Designing a minibinder against a nitrite reductase small subunit

A site that mixes greasy side chains, charges and exposed backbone poses a chemical problem: a binder must cover the nonpolar parts without stranding polar groups. The target here is the small subunit of nitrite reductase (NADH) from Geodermatophilaceae, and the binder has 65 residues and three helices.

Target: MSAPHLEAAAPTTPGTALGSPATDVAVPGTAPAPAARAHVVGRAEDVPAGEGRAFVAGGVQVAVFRLRDGSLHATQAACPHAGGPLADGQTDPDVLVCPLHLYGFRWSDGTSTGGVGRLTLYPVRETDGLLVVEV

Starting binder: QVTKYDLKIYERGKKELPEKRKRNREFLKKNPELLKGLPPSYAEDPPEYDKIFEEDYQYYKKAVQ

Backbone model:
């Protein structure tokens, strides 16, 4: 056993090597939840700038938003507070606001300003005019 | 925490929400398979949502003043 206090703090197995530097670089994040898969959900033109639309990705109801700066974001379609229709929500560069009770959720990590739960965010990209969401 | 920035987002949303809802519902009418599993608020615009929206707006408006 190399160093007890290192073993307690790090998930690295020493032998590992895995050593700190390679581990820091080679394993982005940790083992994720069941592997997310890419799904084409619709066309980019279905989501006008400043708006959101609901889609289904692999059986998961998602909302995709195009911000006025051209960026894309994807979330769960139902607000975690009371099921409000997030695709109708107001947007700005930092937050999504549910139209039902006006709770905001940060695009950066899904946290809310009102402690009403955390919004699930999904990776989304545009490829050849198509929207691809990973769930 | 409610700020004047939050109120400005609300004011813009209140102006834009009716048309956003209309466009979203027309999109779903053209893609009805998407409605399965979505909350009822995506299928219909229930009047009670407008009431809740207005009540929360008045609360936030007073909190900023």
């Amino acid at each position: 056993m190399s160093a007890p206090h290192l073993e307690a703090a790090a998930p690295t197995t020493p032998g590992t090597a895995l050593g700190s530097p390679a581990t820091d670089v080679a394993v982005p994040g940790t083992a994720p939840a069941p592997a997310a898969r890419a799904h084409v959900v619709g066309r980019a033109e279905d989501v006008p700038a400043g708006e959101g639309r609901a889609f289904v990705a692999g059986g998961v109801q998602v909302a995709v938003f195009r911000l006025r700066d051209g960026s894309l974001h994807a979330t769960q379609a139902a607000c975690p507070h009371a099921g409000g229709p997030l695709a109708d929500g107001q947007t700005d560069p930092d937050v999504l606001v549910c139209p039902l009770h006006l709770y905001g959720f940060r695009w950066s990590d899904g946290t809310s300003t009102g402690g009403v739960g955390r919004l699930t965010l999904y990776p989304v990209r545009e490829t050849d005019g198509l929207l691809v969401v990973e769930v | 925490q409610v700020t004047k920035y939050d109120l400005k987002i609300y004011e813009r949303g209140k102006k834009e929400l009716p048309e956003k809802r209309k466009r979203n519902r027309e999109f779903l009418k053209k893609n009805p398979e998407l409605l399965k599993g979505l909350p009822p608020s995506y299928a219909e615009d229930p009047p009670e949502y407008d009431k809740i929206f207005e009540e929360d707006y008045q609360y936030y408006k007073k909190a900023v003043q």

All structures and binding effects come from computation, not experiment. Each variant is built on the current lead and compared with it. Replacements are always in the binder, and they come in pairs, so explanations are inferences.

What do I9L and N24W do to helix 1? I9 rests on target Q90, while N24 lies against target R53 and hydrogen-bonds to D88 and the backbone of G52 and A87.

Prediction: The variant ranks far worse and has no reliable bound pose. Tryptophan probably cannot fit where asparagine makes its polar network, though I9L may contribute.

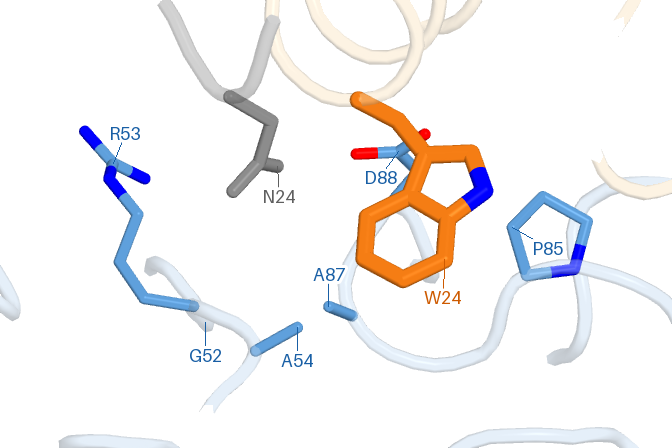
N24W near target G52, R53, A87 and D88, with the old side chain gray, the new one orange and target residues blue. Here and below, any dashes link polar atoms that lie close in one sampled model; some don't hold up in repeat predictions, and the text doesn't count them.

How does G37K fare with F53Y? G37, in helix 2, grazes target Q61, and F53, in helix 3, lies on target L102.

Prediction: The pair is predicted to improve binding and becomes the current lead. K37 reaches target V56 and makes a backbone hydrogen bond to Q61, while Y53 stays on L102. Lysine's carbon chain may cover surface that glycine leaves bare.

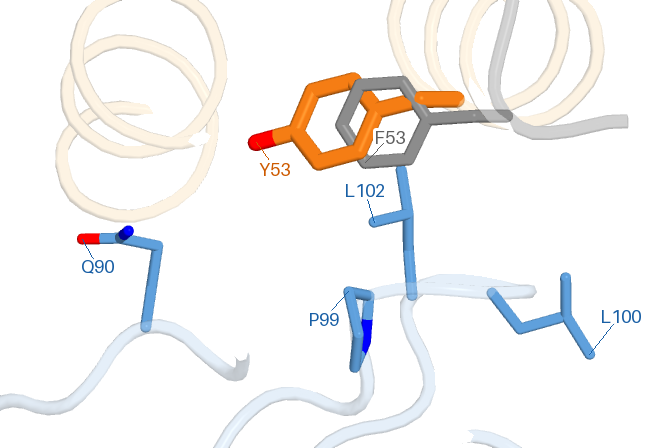
F53Y near target P99, L100 and L102.

What follows from K20Y and Y57F? K20, in helix 1, touches target D88 and hydrogen-bonds to the backbone of G50 and G89. Y57, in helix 3, brushes target L102.

Prediction: The rank holds about level, so the lead stays. Y20 lies against target E51 and hydrogen-bonds to R68, perhaps trading one polar attachment for another. F57 makes no lasting contact.

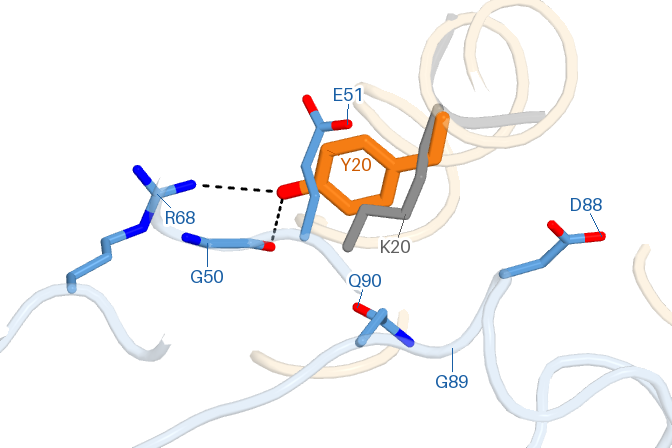
K20Y near target G50, E51, R68 and G89.

What about G13T and F27Y in helix 1? G13 hardly reaches target Q90, and F27 covers target D46, R53 and F55.

Prediction: Modelled binding is essentially unchanged, and neither replacement is kept. T13 meets target Q90 and L102, and Y27 hydrogen-bonds to D46 but leaves F55. Packing lost at binder I9 and I52 may offset the gains.

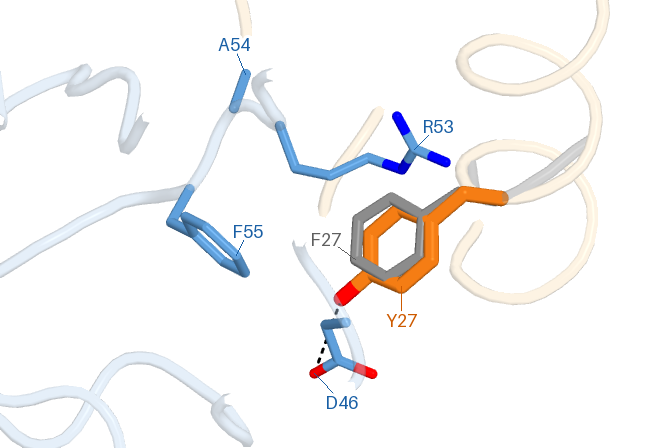
F27Y near target D46, R53 and F55.

How do L34Y and Y53M compare with the lead? L34, in helix 2, sits on target F55 and V56, and Y53 on target L102.

Prediction: This is a poorer predicted binder. Y34 retains its neighbors and adds a hydrogen bond to the backbone of target V41, but M53 only skims target P99 and L102. Losing the ring's broad contact is a plausible cost.

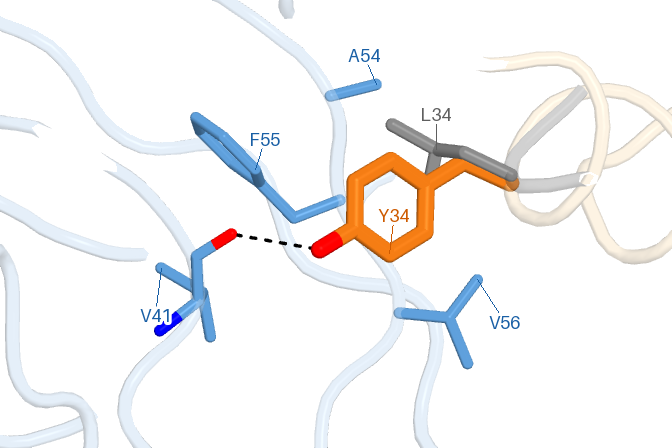
L34Y near target V41, F55 and V56.

What happens with R12N and I52R? R12, in helix 1, bonds to the backbone of target T91 but sits near the like charge of target R68. I52, in helix 3, touches target L100.

Prediction: The variant ranks about the same and is set aside. N12 gives up both the bond and the repulsion, which may cancel. R52 still lies along target L100 and hydrogen-bonds to its backbone.

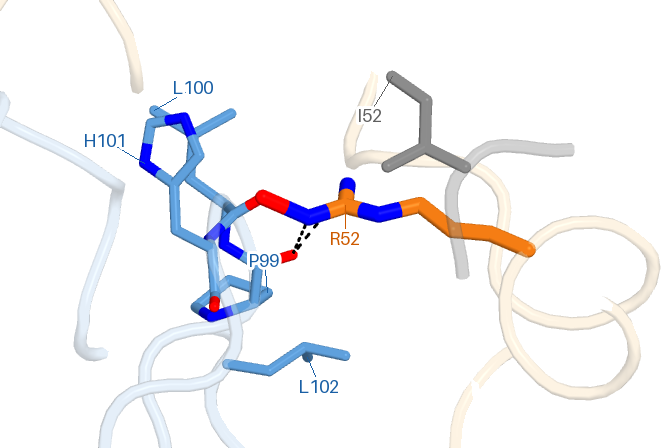
I52R near target L100 and H101, with the old binder laid onto the new pose.

What is the effect of L38W and Y60F? L38, in the loop after helix 2, rests on target A54, and Y60, in helix 3, on target L102.

Prediction: By the model, this variant is less likely to bind. W38 spreads over target A54, F55, Q61 and A77, but binder K37 loses target V56, and F60 scarcely reaches L102. The large ring may gain contacts at its neighbor's expense.

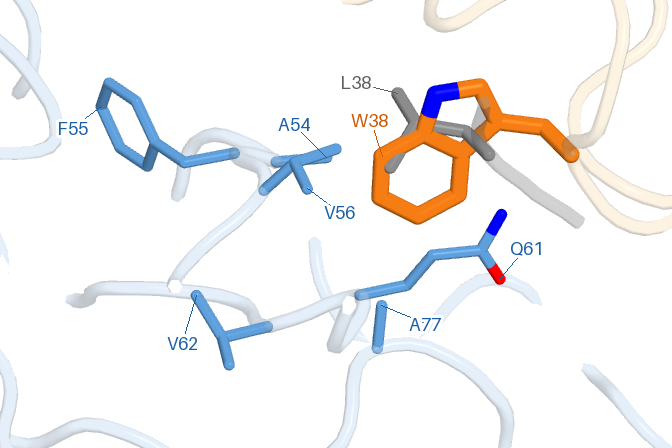
L38W near target A54, F55, Q61 and A77.

How does helix 1 respond to Y5D and K20E? Y5 packs against and hydrogen-bonds to target D92, and K20 contacts target D88 and the backbone of G50 and G89.

Prediction: The pair is predicted to impair binding severely, and no dependable pose emerges. Both replacements put negative charge where the target is already acidic, so repulsion is a likely cause.

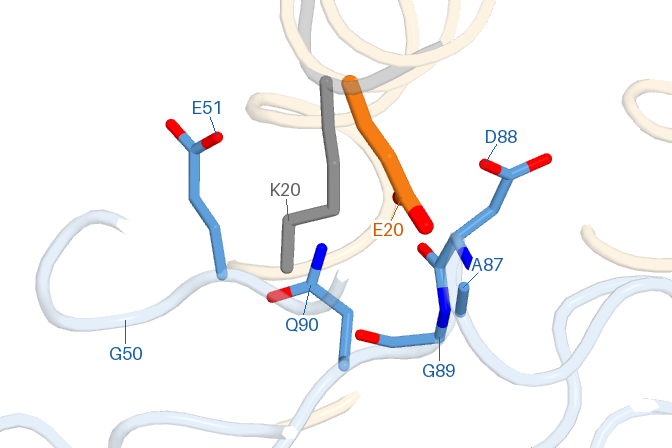
K20E near target E51, D88 and G89, with the variant laid onto the earlier design's pose.

What do F27Q and D56N bring? F27 covers target D46, R53 and F55, and D56, in helix 3, lies against target L102.

Prediction: The variant ranks better and takes over as the current lead. N56 touches target H101 as well as L102, whereas Q27 only grazes target R53. A neutral amide may be easier to bury against leucine than a carboxylate, and the ring at 27 appears dispensable.

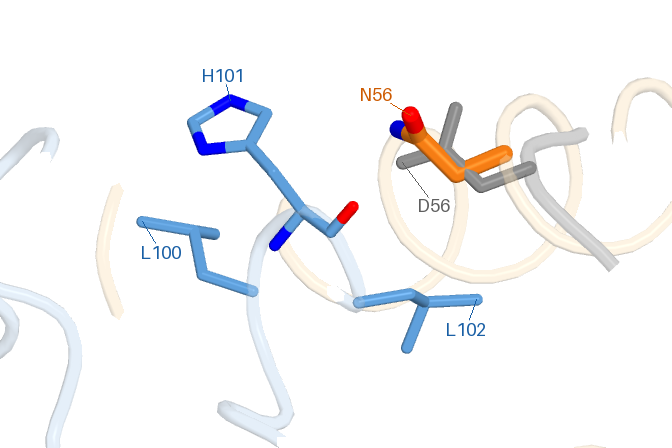
D56N near target L100, H101 and L102.

Where do R12M and P46K take the design? R12, still near target R68, now bonds to target Q90 and the T91 backbone. P46, in the loop before helix 3, touches target L100.

Prediction: These replacements are predicted to diminish binding. M12 hardly meets target Q90, and K46 has no stable partner. Lost hydrogen bonds or a looser loop without proline could be responsible.

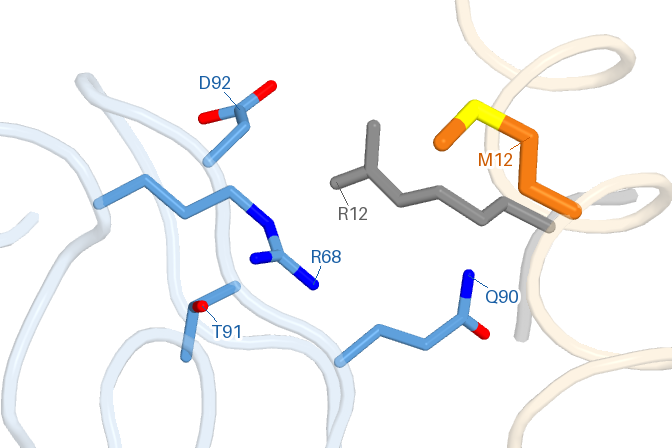
R12M near target R68, Q90 and T91.

What comes of L34I and D50Q? L34 sits on target F55 and V56, while D50, in helix 3, has no persistent target contact.

Prediction: The design ranks far worse. I34 only skims target A54, F55 and V56, and Q50 remains unengaged. Isoleucine branches nearer the backbone and may lack leucine's fit, though an indirect effect of D50Q is possible.

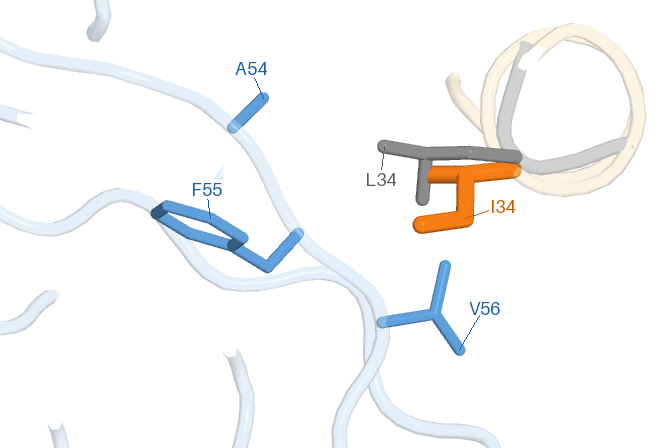
L34I near target A54, F55 and V56.

How do P46L and Y53I perform? P46 touches target L100, and Y53 spans target P99 and L102.

Prediction: The result is a poorer predicted binder. L46 loses steady contact, and I53 settles on target P99 and L100, leaving L102. Greasiness alone seems a poor substitute for the original shapes.

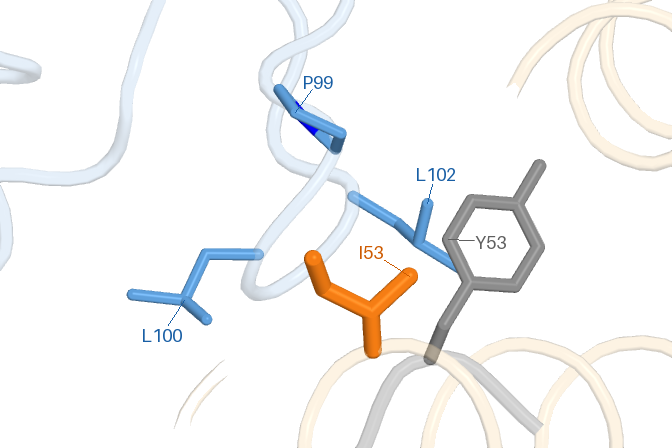
Y53I near target P99, L100 and L102.

What do L38T and I52F change? L38 rests on target A54, and I52 on target L100 and H101.

Prediction: The variant is much less likely to bind, by the model, and its placement is uncertain. Threonine may cover A54 poorly, or phenylalanine may crowd the target loop, but no contacts are available to decide.

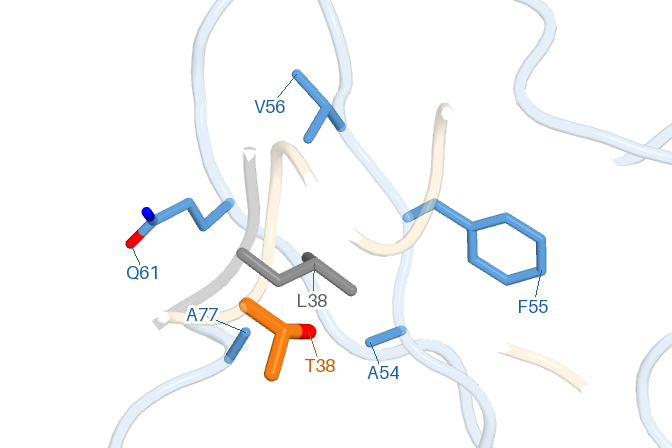
L38T near target A54, F55 and V56, with the variant laid onto the earlier design's pose.

What happens to helix 1 with Y10F and R21W? Y10 touches target V97 and L102 and hydrogen-bonds to the L102 backbone. R21 brushes target D88.

Prediction: The pair ranks worse. F10 keeps only its packing against target L102, and W21 presses on target D88 and P99. Removing a positive charge beside D88, or the hydroxyl at 10, may cost more than the added packing returns.

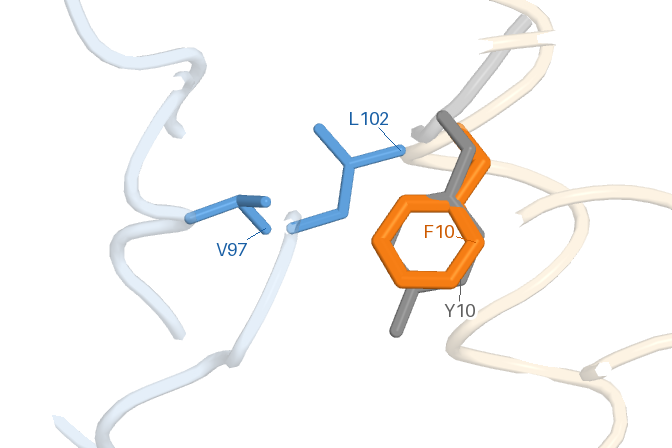
Y10F near target V97 and L102.

What about R21M and R23Q, also in helix 1? R21 is near target D88, while R23 forms a salt bridge with target E51 close to the like-charged R53.

Prediction: Binding is predicted to be impaired. M21 lies against target D88, and Q23 scarcely touches E51. The salt bridge is gone, and this acidic stretch probably prefers positive partners.

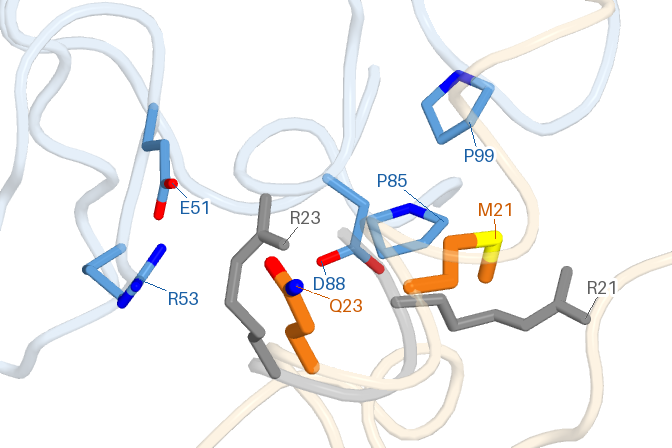
R21M and R23Q near target E51, R53 and D88.

What if K37G and Y53F restore two starting residues? K37 touches target V56 and makes a backbone hydrogen bond to Q61, and Y53 spans target P99 and L102.

Prediction: The reversal ranks far worse. G37 keeps the backbone bond but loses target V56, and F53 retains only P99. This supports the lysine and tyrosine as a pair without separating their effects.

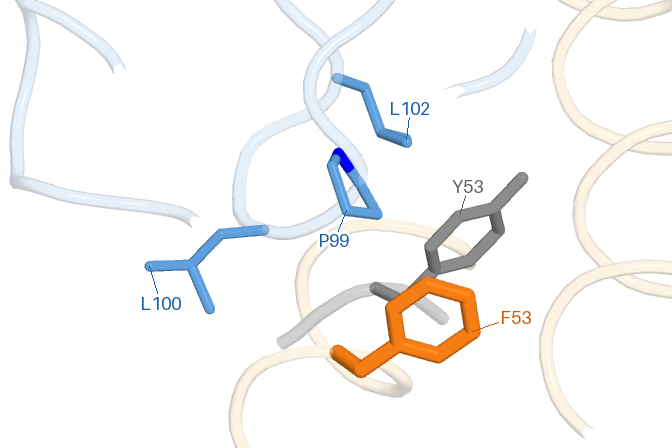
Y53F near target P99, L100 and L102.

How do D6E and Y10I fare in helix 1? D6 has no lasting contact, while Y10 touches target V97 and L102 and bonds to the L102 backbone.

Prediction: The pair is predicted to boost binding and becomes the current lead. E6 packs against and hydrogen-bonds to target T113, probably thanks to its extra carbon. I10 keeps contact with L102, so the tyrosine's hydrogen bond is evidently not required.

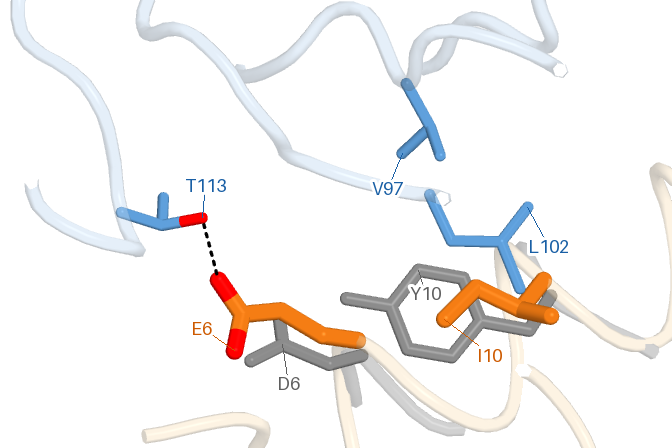
Y10I and D6E near target V97, L102 and T113.

This design is the best overall. It carries D6E, Y10I, F27Q, G37K, F53Y and D56N, ranks far better than the start and has a confidently predicted interface.

Final binder: QVTKYELKIIERGKKELPEKRKRNREQLKKNPELLKKLPPSYAEDPPEYDKIYEENYQYYKKAVQ

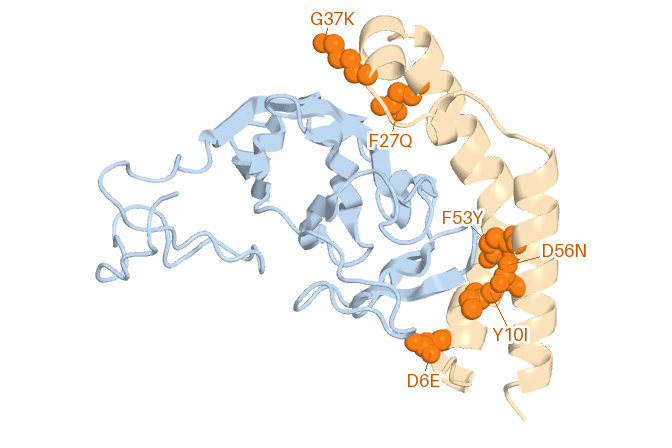
The whole final complex, with the target pale blue, the binder pale orange and side chains that differ from the start as orange spheres.

Along helix 1, the predictions favor polar partners: Y5 for target D92, E6 for T113, a small amide at 24 for D88 and the G52 backbone, and arginines at 21, 23 and 25 facing E51 and D88. Position 20 accepts lysine or tyrosine, and 27 can be glutamine.

In the middle of the binder, they favor L34 and K37 over target F55 and V56, and L38 on A54. The untested Y42 stays against the backbone of target A77, L86 and A87. Around target P99 to L102, they favor nonpolar contact from I10, P46, I52 and Y53, with a neutral amide at 56.

Judging from paired replacements, the predictions disfavor acids at 5 and 20, tryptophan at 21, 24 or 38, and giving up leucine at 34 or 38, proline at 46 or tyrosine at 53.